Researcher: The target is a nuclear transport factor 2 family protein from Flavobacteriaceae.

Target sequence: MKKVIFMLAAIVLVASCQEKATPPMEEEMVNPAMEKFQMNVETTKAFLAAFSTNDSTNMESFVTDDFIWSPPSVGQDSLSKEEWMTAMKGFMKAYSDKELTDAQFYAGLGEDQQPNGDVRVYGLWKSKFASSGKDSRLKYYAVYFFNDEGKIVHQADWYDTADLTKEF

Starting minibinder: MTEEQKELAAEYLYDLLGDKMSKEEIQELLDKGATAKEFVAYIRKNHPVSDWSILGVIVILYLVADGDANKEAIRALRRPR

Backbone model:
Amino acid sequence: MKKVIFMLAAIVLVASCQEKATPPMEEEMVNPAMEKFQMNVETTKAFLAAFSTNDSTNMESFVTDDFIWSPPSVGQDSLSKEEWMTAMKGFMKAYSDKELTDAQFYAGLGEDQQPNGDVRVYGLWKSKFASSGKDSRLKYYAVYFFNDEGKIVHQADWYDTADLTKEF
Amino acid sequence: MTEEQKELAAEYLYDLLGDKMSKEEIQELLDKGATAKEFVAYIRKNHPVSDWSILGVIVILYLVADGDANKEAIRALRRPR
Repeated sequence: MKKVIFMLAAIVLVASCQEKATPPMEEEMVNPAMEKFQMNVETTKAFLAAFSTNDSTNMESFVTDDFIWSPPSVGQDSLSKEEWMTAMKGFMKAYSDKELTDAQFYAGLGEDQQPNGDVRVYGLWKSKFASSGKDSRLKYYAVYFFNDEGKIVHQADWYDTADLTKEF
Repeated sequence: MTEEQKELAAEYLYDLLGDKMSKEEIQELLDKGATAKEFVAYIRKNHPVSDWSILGVIVILYLVADGDANKEAIRALRRPR
């Protein structure tokens, strides 16, 4: 008898907390920040695929006119779109069979702990040095920053440049 | 590489490496027919630079050798002096 009454009272209290006027509908029904992130992930995948296939025109189509590139070298914090495209074309010629493997995509978070539109990428670039045909392996981390229109405004890369040159 | 390609490569490699190598030194390597690998090996032995600079050398040599480079496109690779 007492156990049943206690369980019913506990159920009522839990239900009252769960019925705080609004179920967590806003977090589940509409999450525009998460939806934006998911769209930006698809754009990032298409961008990386364009690099893998040496499609420099398509690659460029994903970025803004005022796009900047931050390569891993200190002192190279804001390279222009033209500097970036020239470097990317050079990479496309110097490295063949490029494939980003084990790719994982994570959101950047704002102070509200919601996706802020950024896409963080972890993976392993597999390729071949054009000079020798030897295998190239590059542990890759990057952040892709987006505008509200789903275009990339900034690419920041973190990798060990020595891994791109040591077997060249 | 054609002579025009060598001259273009020398210009941009000097812009990248001019604090370490003279333009004449760069031109001599190109005139000898140094491959990108041989050029990189020479730089590593004689003029130690960052791996980033070595990557820049590789990029320049491959762009020029393929005929995709021109003064406008390569100018974008120049570092502010």

Modeller: Every structure and every effect on binding discussed here is computed rather than measured.

Researcher: Is the binder worse than the starting design after K37I, I58V and D66E together?

Modeller: Yes, it is predicted to bind worse, so the starting design remains the parent. In helix 3, binder K37 lies against target F168, whereas I37 meets target S131. V58 in helix 4 still touches F168, and E66 in the following loop keeps the salt bridge to target K93. Binder A36 leaves F168, and binder L55 trades target Y95 and T161 for it. Altered packing around that aromatic ring may be the cost, but no single mutation can be blamed.

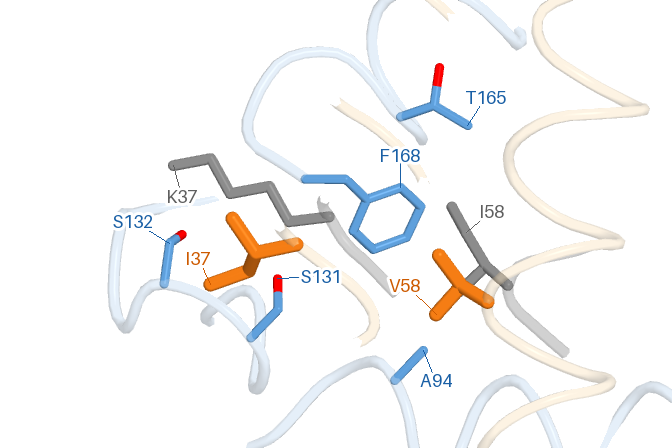
Binder mutations I58V and K37I near target S131, T165 and F168, with old side chains gray, new ones orange and target residues blue. Here and below, any dashes link polar atoms that lie close in one sampled model; the text counts only contacts that most of the models share.

Researcher: Is the A73Q mutant worse at binding the target than the parent?

Modeller: No, it is predicted to be equivalent, and it is not kept. Binder A73, in helix 5, only grazes target T86. The longer glutamine reaches toward target K89 as well, but makes no firm contact with either.

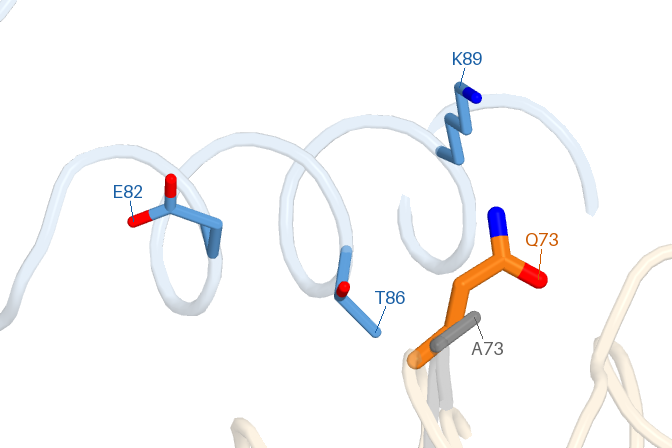
Binder mutation A73Q with target E82, T86 and K89.

Researcher: Does I58L hurt or help binding?

Modeller: It hurts predicted binding, so I58 stays. Either side chain rests on target F168, but with leucine, binder A36 loses F168, binder L55 loses target Y95 and binder Y62 loses target A130. New contacts elsewhere, including a hydrogen bond from binder N70 to target E82, do not compensate. Leucine is the same size but branches differently, which may disturb how its neighbours fit.

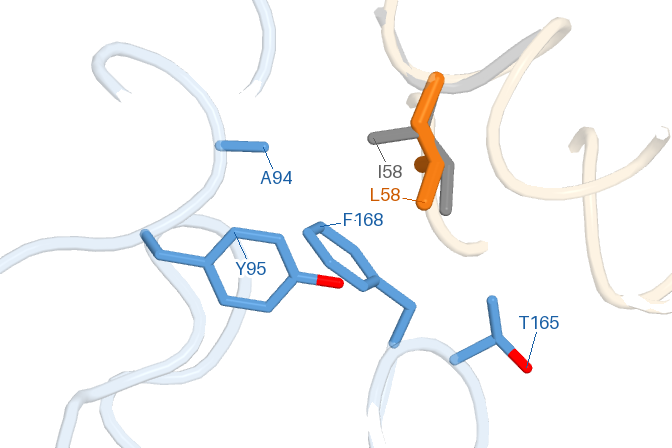
Binder mutation I58L with target A94, Y95, T165 and F168.

Researcher: Does L63K make a worse binder than the parent?

Modeller: Yes, modelled binding is worse, and the mutation is dropped. Binder L63, in helix 4, lies along target K89, G90 and K93. Lysine instead touches target T86 and K89, bringing its positive charge close to that of K89. Repulsion in this lysine-bearing patch is a likely cause.

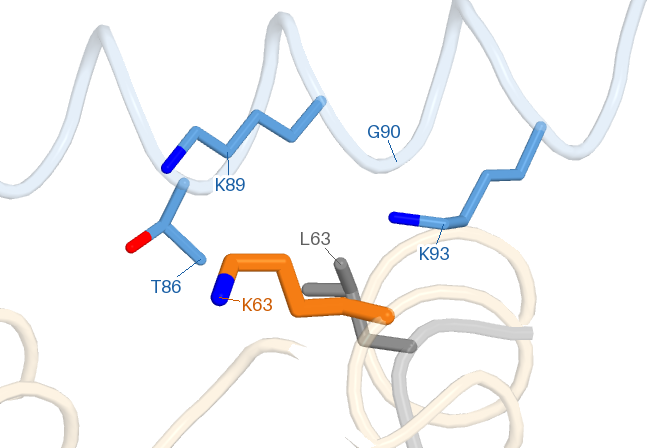
Binder mutation L63K with target T86, K89, G90 and K93.

Researcher: Is the G56M mutant worse at binding than the parent?

Modeller: No, it is predicted to be better, and it becomes the parent. Binder G56, in helix 4, has no consistent contact with the target, while methionine reaches the ring of target F91. Binder A73 and I74 also settle against target E82 and T86, respectively. A flexible nonpolar side chain plausibly fills unused space, and methionine generally suits a helix better than glycine.

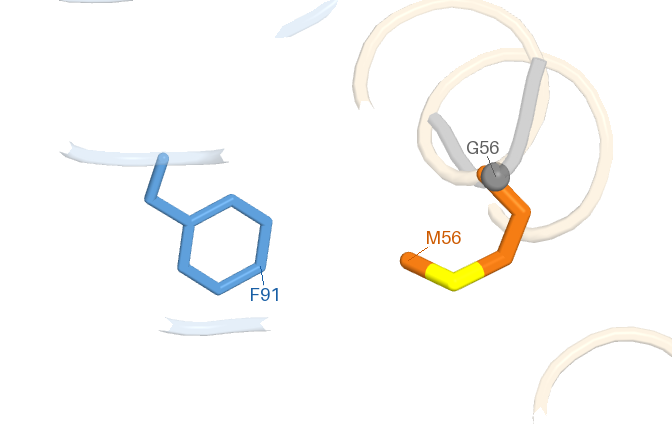
Binder mutation G56M with target F91.

Researcher: With M56 in place, does A73Q hurt or help?

Modeller: Neither, by prediction, so A73 stays. The alanine now rests on target E82 and T86, whereas glutamine only brushes T86 and K89. Binder M56 loses target F91, while binder R44 gains a hydrogen bond to the backbone of target F168. These and other shifts may cancel out.

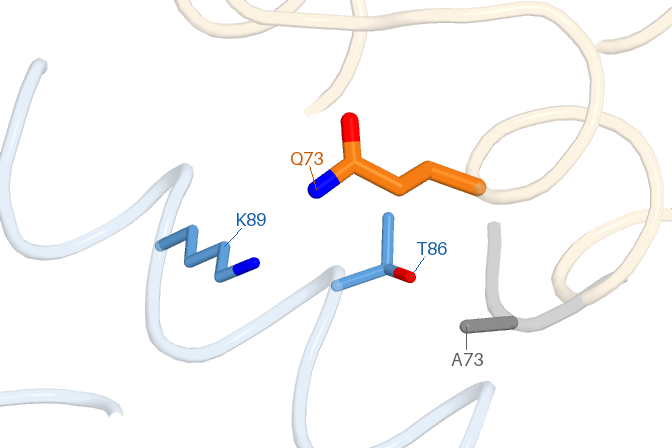
Binder mutation A73Q near target T86 and K89, with the old binder overlaid on the new pose.

Researcher: Is the binder worse than the parent after P80A?

Modeller: No, it is expected to bind about the same, and P80 is retained. This proline, in the binder's tail, skims target G75, and alanine is just as loosely placed near target Q76, L79 and E83. Neither seems to contribute much.

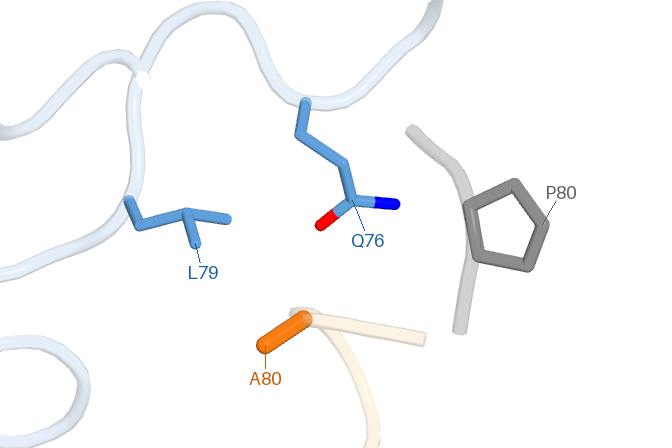
Binder mutation P80A near target Q76 and L79, with the old binder overlaid on the new pose.

Researcher: Is the I74T mutant worse at binding the target?

Modeller: No, its computed binding is better, and it is the new parent. Binder I74, in helix 5, leans on target T86, yet threonine has no lasting target contact. Elsewhere, binder V40 gains target F168, binder R44 hydrogen-bonds to that residue's backbone, and binder I58 meets target T165. Binder D51 loses its hydrogen bond to T165, and binder L63 leaves target G90 and K93. The smaller residue may let the binder seat differently, but its own contacts do not explain the gain.

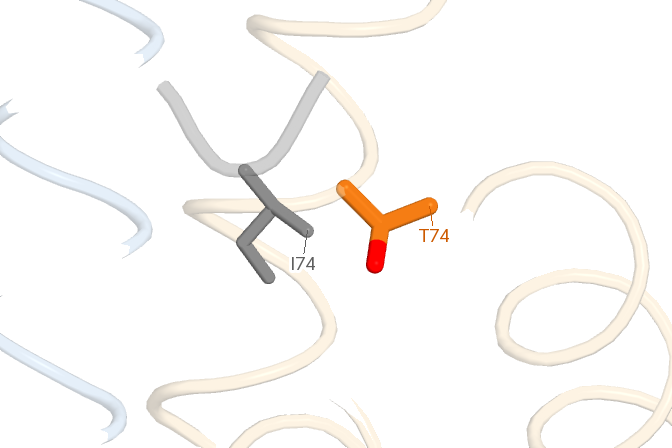
Binder mutation I74T, with the old binder overlaid on the new pose and no target residue near enough to draw.

Researcher: Do D51N, L63A and L77A together hurt or help?

Modeller: They help predicted binding, and all three are carried forward. In helix 4, binder D51 is only loosely near target T161, A162 and T165, while the neutral N51 sits against A162 and hydrogen-bonds to T165. Binder A63 keeps leucine's contact with target T86, gives up target K89 and forms a hydrogen bond from its own backbone to target K93. In helix 5, L77A removes a contact with T86. Less bulk may allow a closer approach, though the credit cannot be divided among the mutations.

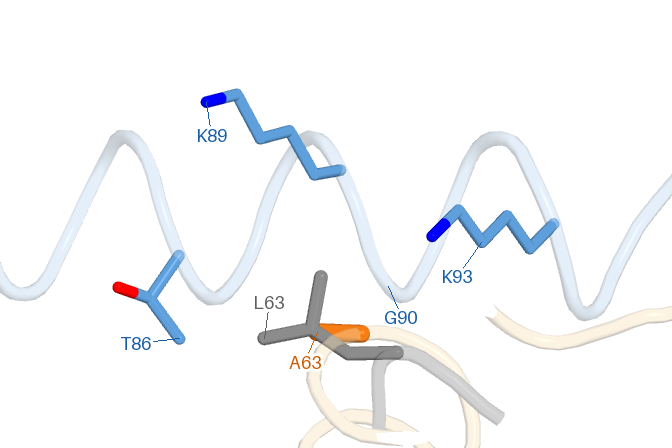
Binder mutation L63A with target T86, K89, G90 and K93.

Researcher: Does V40S leave the binder worse than this new parent?

Modeller: No, it is modelled to bind about the same, and V40 stays. Valine and serine both touch target F168 from helix 3, so a small polar side chain appears acceptable here.

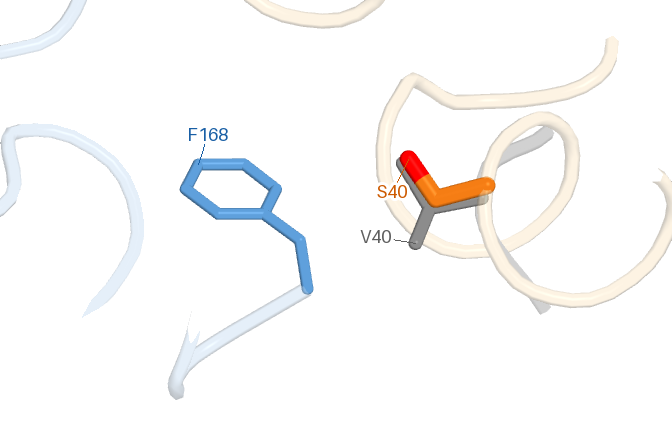
Binder mutation V40S with target F168.

Researcher: Is the V40M mutant worse at binding than the parent?

Modeller: Yes, it is predicted to be far worse, and it is discarded. Methionine also touches target F168, and binder W52 loses target Q76, which hardly explains so large a drop. Since serine is tolerated, size is the likelier problem: a long side chain may crowd the space around F168.

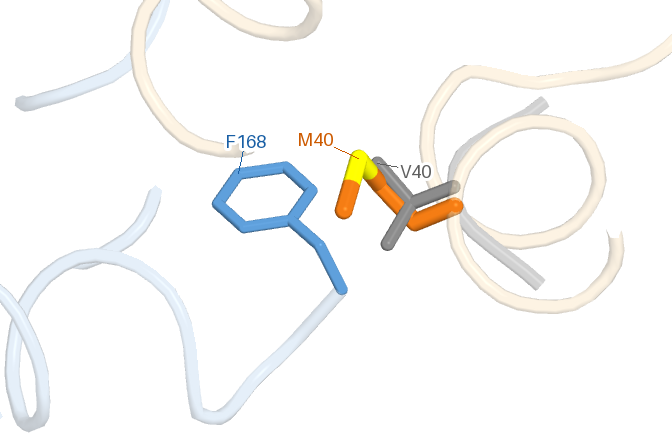
Binder mutation V40M with target F168.

Researcher: Does W52K hurt or help?

Modeller: It hurts predicted binding badly, so W52 stays. From helix 4, this tryptophan spreads across target W69, P71, P72, S73, Q76 and T161. Lysine keeps only S73 and adds a salt bridge to target D77, while binder M56 loses target F91. A charge pair apparently cannot replace a broad ring nestled against prolines and another tryptophan.

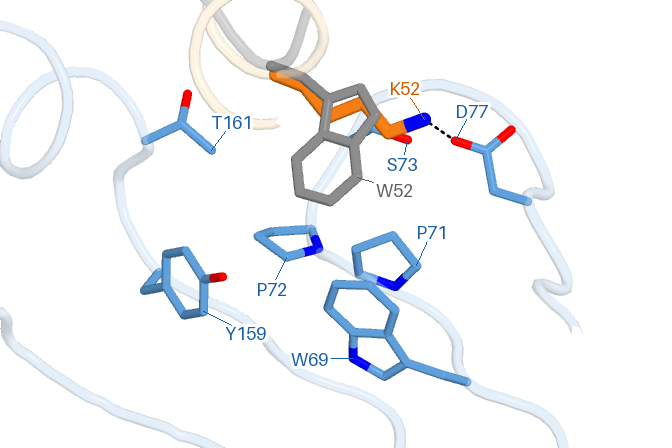
Binder mutation W52K with target W69, P71, P72, S73, D77 and T161.

Researcher: Is the binder worse after R44Y?

Modeller: Yes, it is expected to bind worse, and R44 is kept. The arginine extends from helix 3 to hydrogen-bond with the backbone of target T165 and F168. Tyrosine makes neither bond and scarcely reaches T165. Binder V40, M56 and I58 also lose target F168, F91 and T165, respectively. A rigid ring probably cannot serve backbone carbonyls as arginine's flexible chain and multiple donors do.

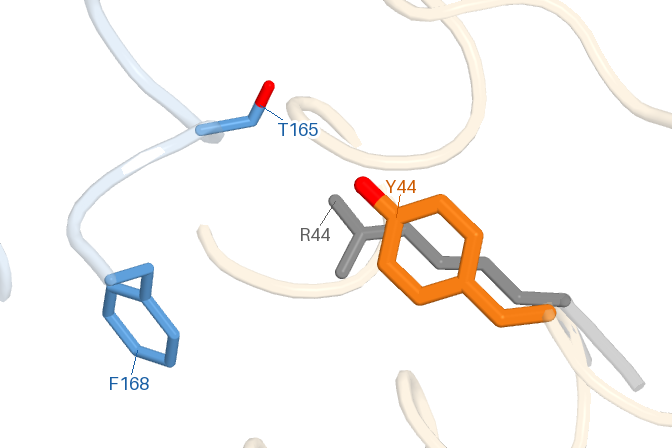
Binder mutation R44Y with target T165 and F168.

Researcher: Is the V59Y mutant worse at binding than the parent?

Modeller: Yes, far worse in the predictions, so V59 remains. Both residues face target A87, G90 and F91 from helix 4, but with tyrosine, binder L55 and M56 lose F91. Valine suits the close approach that a glycine in the target's helix allows, and the large ring probably wedges its neighbours away.

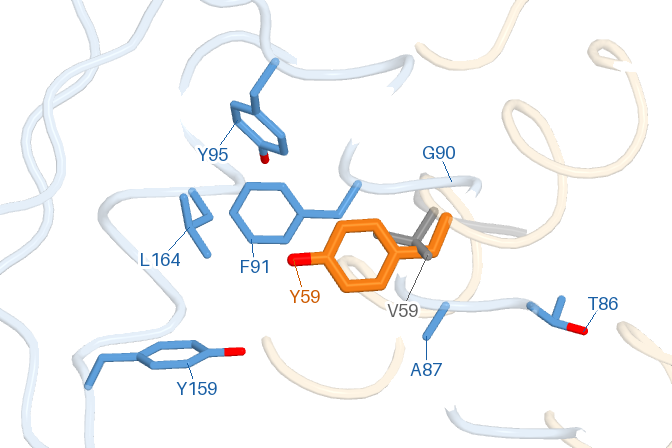
Binder mutation V59Y with target A87, G90, F91 and Y95.

Researcher: Do K37R, I54Q and L55I together hurt or help?

Modeller: They hurt modelled binding greatly, and none is kept. Binder R37 still lies on target F168, and binder I55 retains leucine's partners, target F91, T161, L164 and T165. Binder Q54, however, largely gives up isoleucine's contact with T165, and binder V40 and M56 lose F168 and F91, respectively. Lost nonpolar surface or changed branching in helix 4 could be responsible, but this mutant does not separate the causes.

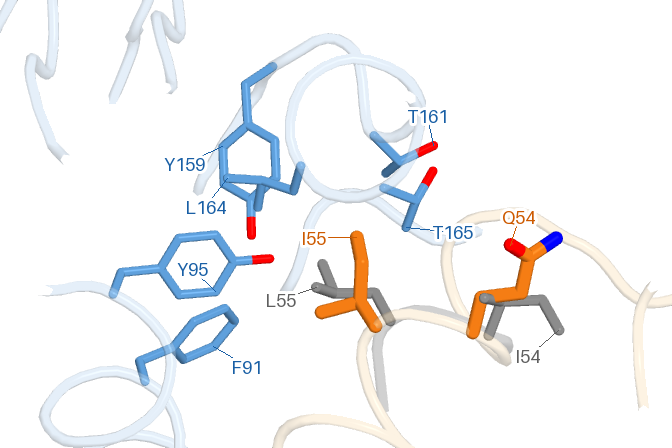
Binder mutations L55I and I54Q with target F91, T161, L164 and T165.

Researcher: Which design is best overall?

Modeller: The one carrying D51N, G56M, L63A, I74T and L77A. It is predicted to bind far better than the start, and its interface is modelled with confidence.

Final sequence: MTEEQKELAAEYLYDLLGDKMSKEEIQELLDKGATAKEFVAYIRKNHPVSNWSILMVIVILYAVADGDANKEATRAARRPR

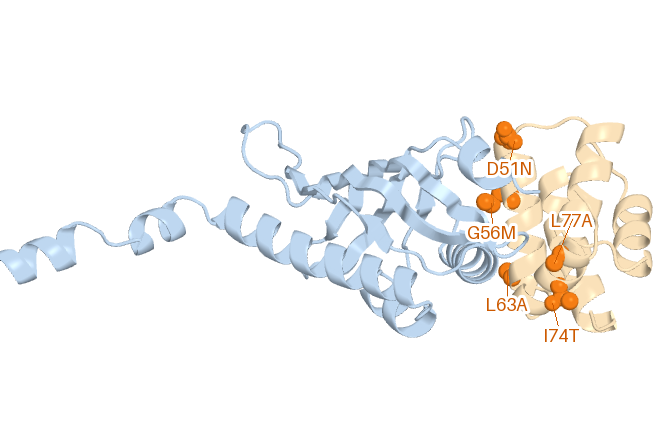
The whole final complex, with the target pale blue, the binder pale orange and side chains that differ from the start as orange spheres.

Researcher: What does this target want from a binder?

Modeller: The predictions favor a closely fitted, mostly nonpolar face on helix 4. Binder W52 supplies a broad ring for target W69 and the neighbouring proline loop. Binder L55, M56 and a compact V59 gather around target F91, while binder I58 and Y62 join helix 3 around target F168. Hydrogen bonds complete the fit, from binder R44 to the backbone of target T165 and F168, and from binder N51 to T165. Threonine is favored over isoleucine at binder position 74, whereas N51 and the alanines at 63 and 77 are supported only as a group.

On the binder, the predictions argue against bulk at 40 or 59, lysine at 52 or 63, tyrosine at 44 and even leucine for isoleucine at 58. The mutations tried at 73 and 80 make little difference. Added size is favored where there appears to be room, as at 56, and disfavored where the surfaces already meet closely.